Side-chain edits at the interface of a nanobody and a Microviridae nonstructural protein

The target is a nonstructural protein from an unclassified member of the Microviridae, possibly a single domain of it, with the sequence: MIIVSIKDLVADSFFEPKISANEAAAKRDFKLITTQPSDSLLYQRAEDFQMWKLGTWDNRTGTITMEPKLLEQGVKNDLRKQN

The binder is a nanobody (VHH) of 123 residues, whose starting sequence is: QVQLQESGGGLVQAGGSLRLSCTTSGLTSSIAALSWFRQAPGEEREFVGAIRWIGGKTDYADSVKGRFTISRDNAKNTFYLQMNSLKTEDTAVYYCAAELRSSWGSGLFEFYWGQGTQVTVSS

Here is the predicted structure of the unmutated complex.
């Protein structure tokens, strides 16, 4: 299992981490959060956010291993009305 | 419990300025950002801008960038929307909101909303 978090590039800080089954699951969740219309900054300013792998979690030993890796960059949602 | 209340709305001529205030109470360390939204009649609610709780940096919708400024006074539990070079298309009800950090493992994001204040820009 992996440890993942969303980084806010504007605040220069990470959200609270969570456990994900794998990188593909984390990328899918991030894509949904940043592309599904909502009032959240994660949608409104999706370009300010990144999904990161922070490391691995071994549930047999309780071991955490640091392995920082950028998984996905948020992309601006241009289809919301401005005019 | 978290409460937000807007004030400072009114009628202003195009090219004019207006400052909105949002007085907050009950804010906790779980706040991600304080935001302004607006909604004109017959339109969907539109993001205007936000101030991040951590670091205090601001971000704006393209339609208002360079004209609007968000600031915060922690001593007064108030944040502001300074609106300059106002245009008739800025006419709307303006809302302040607080976005909480969520356990995004649960997939929920929580908001608290003000009641809204009317801004009318006449030509």

Residues are numbered sequentially along each chain, without an antibody numbering scheme. All structures and binding effects described here are computed rather than measured, and may be mistaken.

The site spans strands, loops and helices of the target. The binder's CDR2 meets target D8, V10, A11 and D48, while its CDR3 reaches the strands around target I6 and K18 and the stretch from target D39 to L42. The binder's framework also takes part: F37, R45 and W113 surround target D39, and F47 rests on target L41, Q44 and R45. Each candidate is made from the best design so far and compared with it, and every edit is to the binder.

The first candidate carries F109D and F111Y, and the prediction is that it binds the target far worse. In CDR3, F109 originally lies against target I33 and L42, and F111 against target D39 and S40. The variant cannot be placed reliably, so its contacts are unknown. A carboxylate would be a poor partner for two aliphatic side chains, although the added hydroxyl at 111 may also contribute.

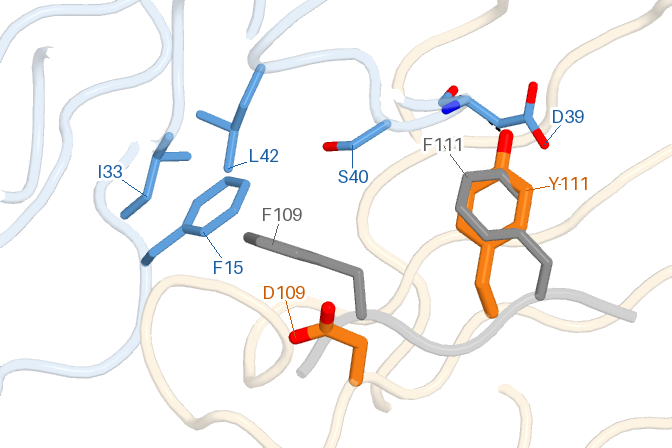
F109D and F111Y near target I33, D39, S40 and L42, with old side chains in gray, new ones in orange and target residues in blue. Only one of the repeated predictions is pictured each time, with dashes for its possible hydrogen bonds; a bond that most other predictions lack is treated as absent in the text.

R52K with D59T renders the binder far less potent in the model. Both positions lie in CDR2, where R52 forms salt bridges with target D8 and D48, and D59 forms one with target R45. No dependable pose emerges. Lysine keeps the charge but may not span two carboxylates as arginine's broad guanidinium can, while threonine gives up the charge at 59.

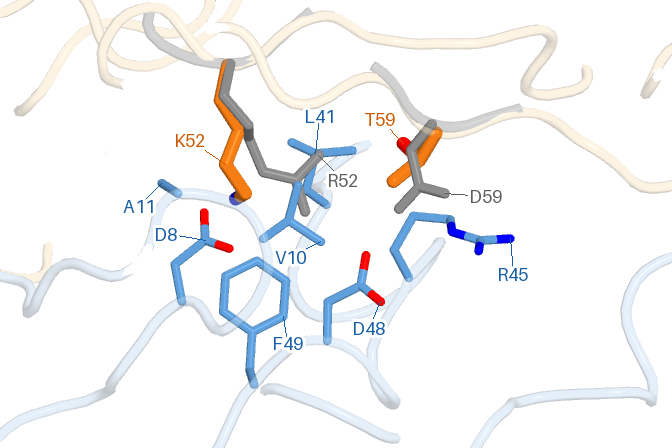
R52K and D59T, laid onto the earlier pose, near target D8, R45 and D48.

Following E99D and R101E in CDR3, the target is expected to be bound far worse than by the best design so far. E99 hydrogen-bonds to target S40 and the backbone of target L41, whereas R101 only grazes target F14 and F15. The new binding mode is uncertain. Aspartate may be too short to make those bonds, and glutamate at 101 could be repelled by target E16.

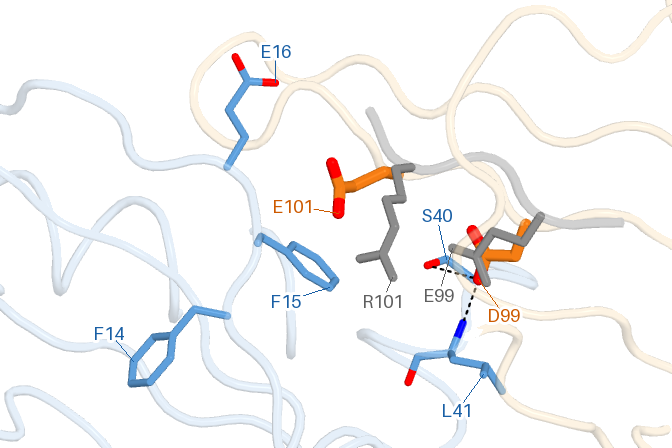
E99D and R101E near target F14, F15, E16, S40 and L41.

The variant combining D59W and R101E is predicted to bind the target worse, and it has no trustworthy pose. Tryptophan replaces the charged partner of target R45 with a bulky neutral ring. R101E recurs, but it has a different companion each time, so its own cost remains unknown.

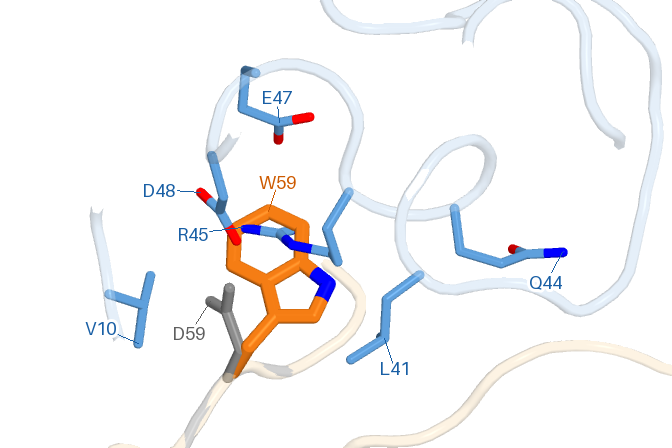
D59W, laid onto the earlier pose, near target Q44, R45 and D48.

R52F alone renders the binder far less potent by prediction. Besides pairing with target D8 and D48, the arginine lies against target V10, A11 and L41. Phenylalanine could in principle supply such nonpolar contact, yet the model finds no convincing placement. This single edit shows that position 52 matters, most likely through its salt bridges.

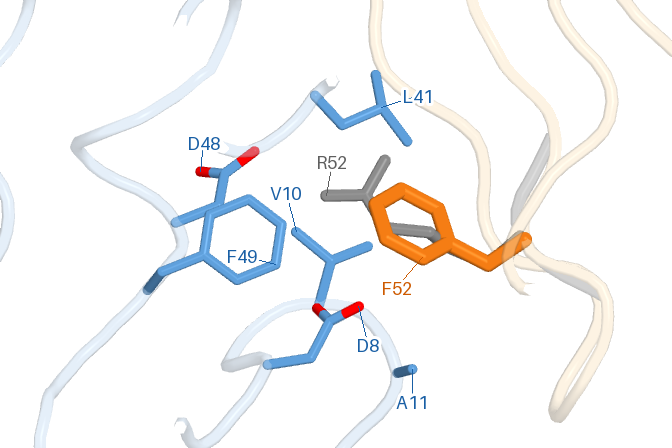
R52F near target D8, V10, L41 and D48.

Following K57R and E99L, predicted binding is far weaker than for the best design so far. K57 in CDR2 merely brushes target V10, and its replacement is conservative. Leucine at 99, however, cannot make side-chain hydrogen bonds to target S40 or L41. That makes it the likelier cause, though the pose is too uncertain to tell.

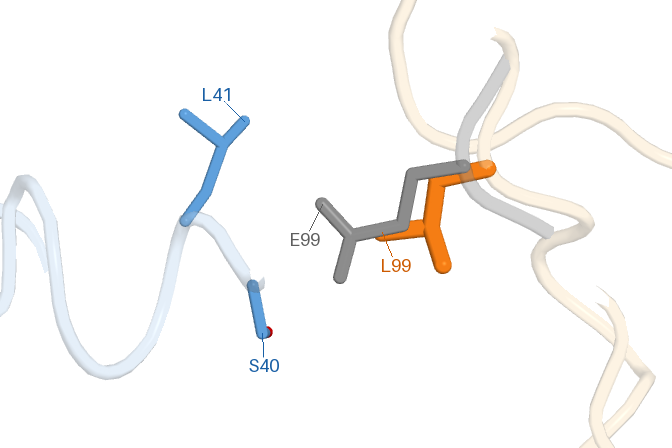
E99L, laid onto the earlier pose, near target S40 and L41.

For the R52D and F111M variant, the model indicates far worse binding and gives no reliable geometry. In the original pose, an aspartate at 52 would face the acidic target D8 and D48, turning attraction into repulsion. Any effect of exchanging a ring for methionine beside target D39 and S40 cannot be separated from this. None of the edits up to this point is retained.

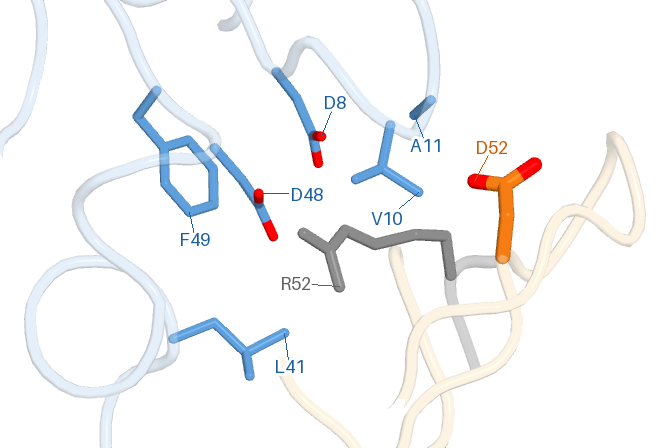
R52D near target D8 and D48.

G55N renders the binder more potent in the prediction. The CDR2 glycine has no lasting contact with the target, whereas asparagine hydrogen-bonds to the backbone of target V10 and A11 and rests against A11. Binder I54 now meets target A11 as well. A small amide appears to suit this loop, whose backbone offers polar partners although its side chains here are nonpolar. G55N is carried forward.

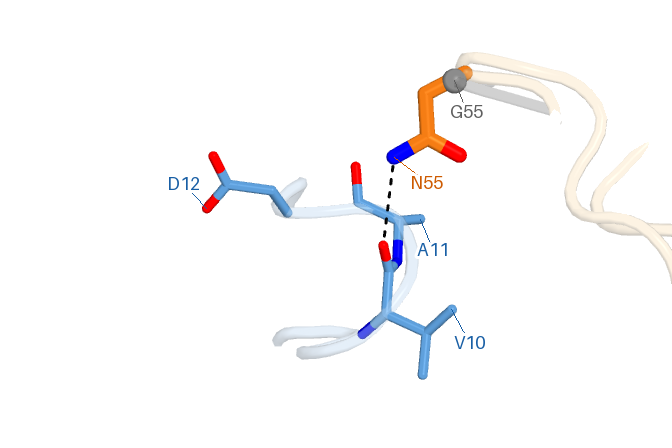
G55N near target V10, A11 and D12.

Following R52Y, N55W and F109V, the target is predicted to be bound far worse than by the best design so far. The edits remove the charge paired with target D8 and D48, replace the amide bonded to the target's backbone, and shrink the side chain on target L42. With no credible pose, the cause cannot be assigned, though R52F suggests that an aromatic ring at 52 could suffice.

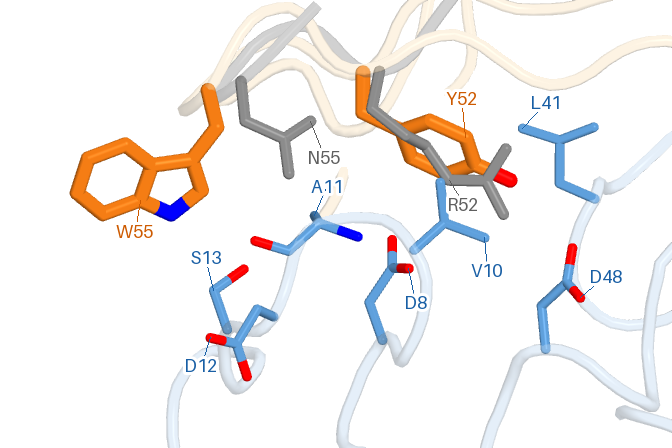
R52Y and N55W near target D8, V10, A11 and D48.

The variant with E99V, F109S and F111L is computed to bind the target far worse. Valine at 99 touches target F15 but forfeits the hydrogen bonds to target S40 and L41. Serine at 109 leaves target L42 and only skims S40, while leucine at 111 preserves the contacts with target D39 and S40. The lost interactions point toward positions 99 and 109, without distinguishing them. These edits are discarded.

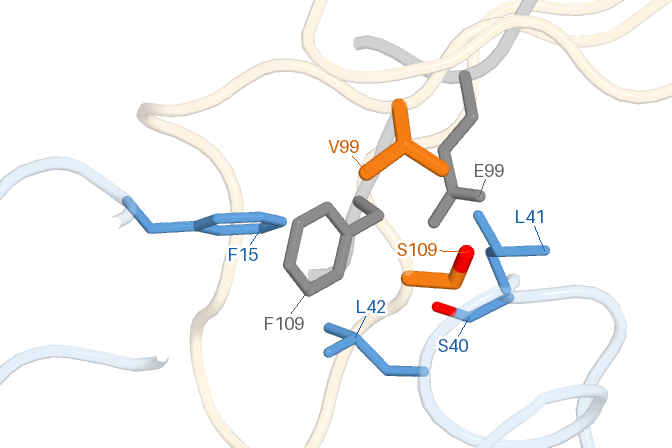
E99V and F109S near target F15, S40, L41 and L42.

I54N with G105L renders the binder more potent, according to the model. In CDR2, asparagine trades isoleucine's nonpolar contact with target A11 for a hydrogen bond to its backbone. In CDR3, glycine hardly reaches target K18, whereas leucine lies against both E16 and K18, whose side chains have nonpolar stems. Binder R101 gains a backbone hydrogen bond with target E16, binder S102 meets the same residue, and binder A32 meets target F15. A closer fit along this edge plausibly outweighs binder F109 losing touch with target L42. Both edits are kept.

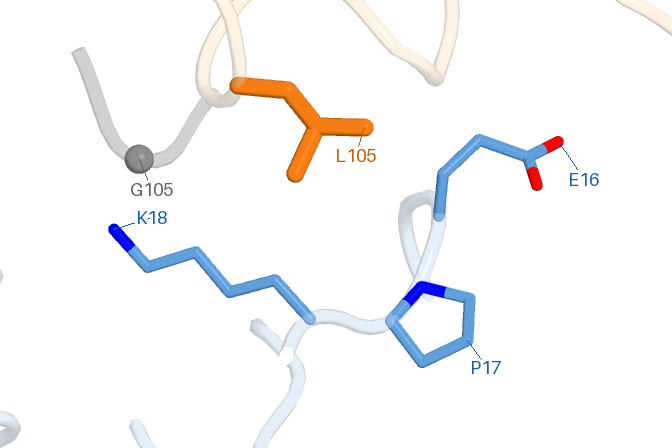
G105L near target E16, P17 and K18.

Following F109L and F111L, the target is expected to be bound better than by the best design so far. F109, by now against target I33, S38 and S40, gives way to a leucine that retains I33 and S40. Leucine at 111 keeps target D39 but not S40. Since contacts are only lost, they do not explain the gain, but aromatic rings seem unnecessary here. Both leucines are carried forward.

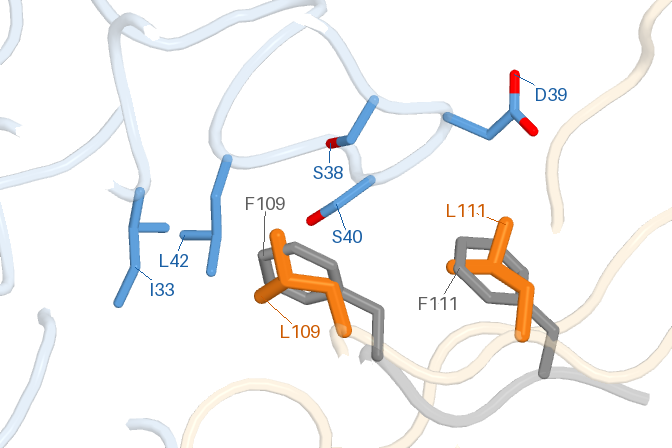
F109L and F111L near target I33, S38, D39 and S40.

The N54I variant, which restores the original residue, is predicted to bind the target about the same. The hydrogen bond to the backbone of target A11 is exchanged for packing against target A11 and S13. Position 54 thus seems to accept either chemistry, which suggests that G105L supplied most of the earlier joint gain. N54 stays.

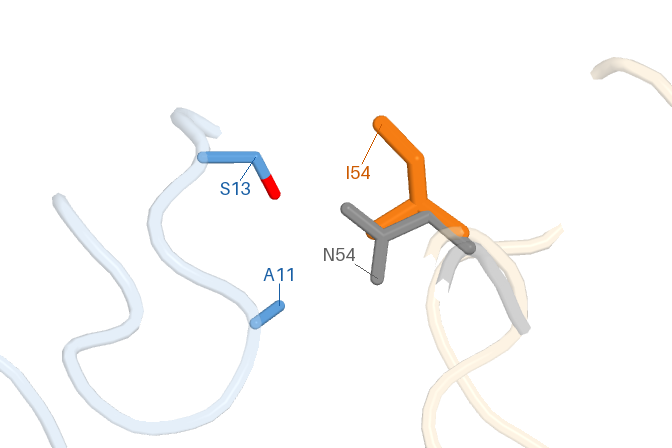
N54I near target A11 and S13.

Together, S35D, D59T and R101V render the binder less potent in the model. Position 35 in CDR1 remains at the fringe of target L41. Threonine at 59 still touches target R45, adds V10, and removes a negative charge near target D48. Valine at 101 loses both the salt bridge and the backbone hydrogen bond to target E16, and binder S102 also parts from that residue. Loosening of this edge is a plausible cause, but the whole pose shifts, and none of the edits is isolated or kept.

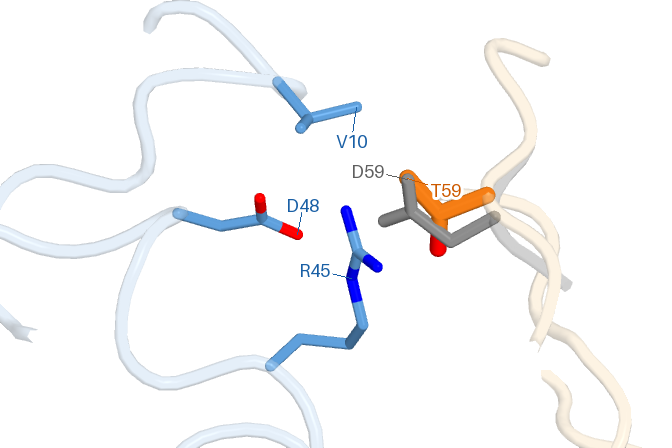
D59T near target V10, R45 and D48.

Following K57I, L100P and R101K, predicted binding is stronger than for the best design so far. Isoleucine at 57 keeps the contact with target V10 and is a natural nonpolar match for it. Proline at 100, like the leucine, scarcely meets target F15, but may stiffen CDR3. Lysine at 101 gives up the salt bridge to target E16, keeps the backbone hydrogen bond, and settles against target F15. Binder N55 loses its contacts with target A11. The gain belongs to the three edits jointly, and all are retained.

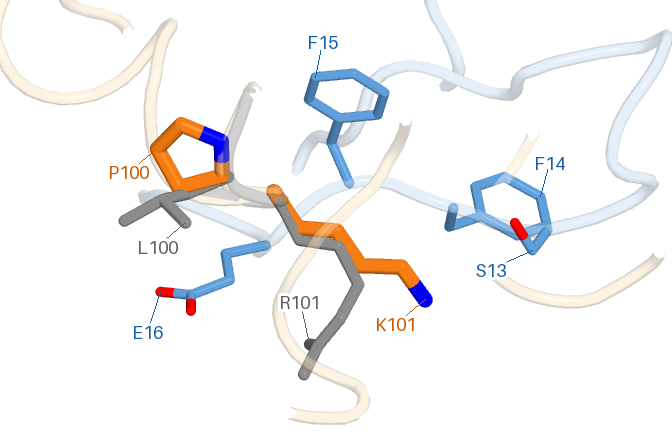
L100P and R101K near target F14, F15 and E16.

The variant bearing S103D and L105T is predicted to bind the target far worse. S103, previously in marginal contact with target F15 and L42, becomes an aspartate that forms a salt bridge with target K18. Threonine at 105 hydrogen-bonds to the same lysine instead of packing against it. Meanwhile, binder K101, S102 and W104 lose contact with target F15, E16 and P17, respectively. The new polar bonds, which must compete with water, apparently fail to repay the lost packing.

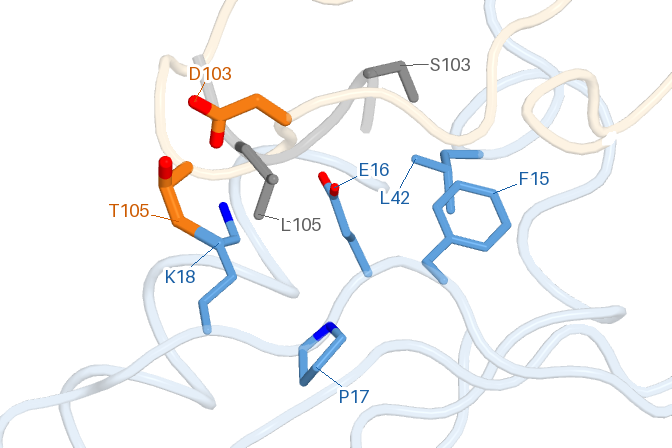
S103D and L105T near target F15, E16, P17 and K18.

R52I with L109Q renders the binder far less potent by prediction. Isoleucine at 52 retains only target A11, abandoning the salt bridges to target D8 and D48. Glutamine at 109 leaves target I33 and makes only glancing contact with target S40 and L42. Binder Y60 also loses its backbone hydrogen bond to target R45. Either edit could be costly, since one removes a well-matched charge and the other a nonpolar contact.

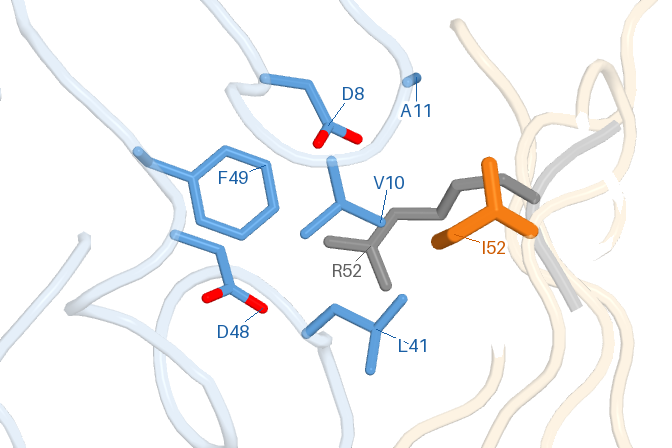
R52I near target D8, A11 and D48.

Following S102V and L109S, the target is expected to be bound far worse than by the best design so far. Valine at 102 touches target E16 as serine does, but serine at 109 holds neither target I33 nor S40. Binder K101 also loses its hold on target F15 and E16, and new polar contacts elsewhere do not compensate. The small polar residue at 109 is a likely cause, although valine could be disturbing the loop.

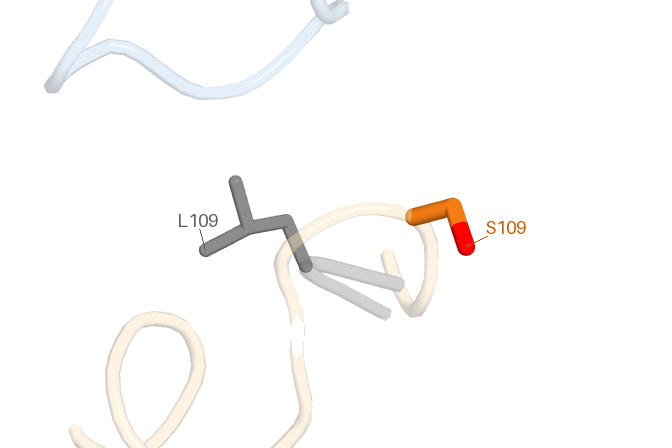
L109S, with the earlier binder laid onto the new pose.

The best design overall is the candidate that introduces K57I, L100P and R101K, and it inherits I54N, G55N, G105L, F109L and F111L. It has a confidently modelled interface and is predicted to bind far better than the starting design. Its sequence is: QVQLQESGGGLVQAGGSLRLSCTTSGLTSSIAALSWFRQAPGEEREFVGAIRWNNGITDYADSVKGRFTISRDNAKNTFYLQMNSLKTEDTAVYYCAAEPKSSWLSGLLELYWGQGTQVTVSS

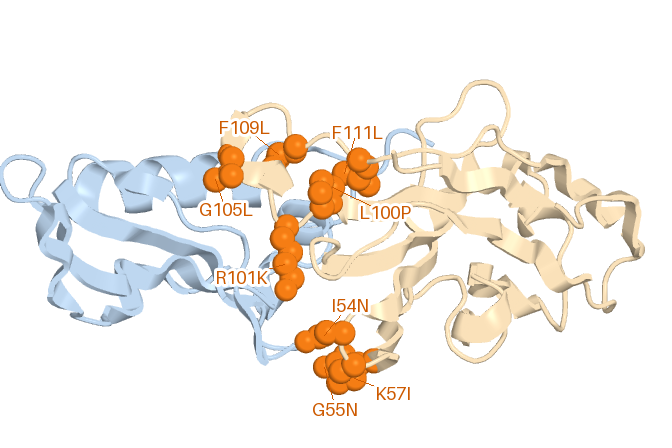
The final complex, with the target in pale blue, the binder in pale orange and the side chains that differ from the start as orange spheres.

For this target, the predictions favor arginine at binder position 52, between target D8 and D48, and glutamate at 99, bonded to target S40 and L41. Every candidate replacing either fares far worse, though only R52F is tested alone. Binder W104, spread over the target's strands, and the framework residues around target D39 also carry the interface, but are never varied. Binder D59 is best left paired with target R45, on weaker evidence.

Around this core, the predictions favor asparagine at binder position 55 for the backbone of the target's V10 loop, with either asparagine or isoleucine at 54 and, as part of a joint gain, isoleucine at 57 and proline at 100. Along target F15 to K18, they favor lysine or arginine at 101 and leucine at 105. Leucine serves at 109 and 111, with 109 apparently needing a sizeable hydrophobic side chain for target I33. The changes to avoid are small or polar residues at 109, acidic residues at 52 or 101, and polar bonds to target K18 gained at the expense of packing.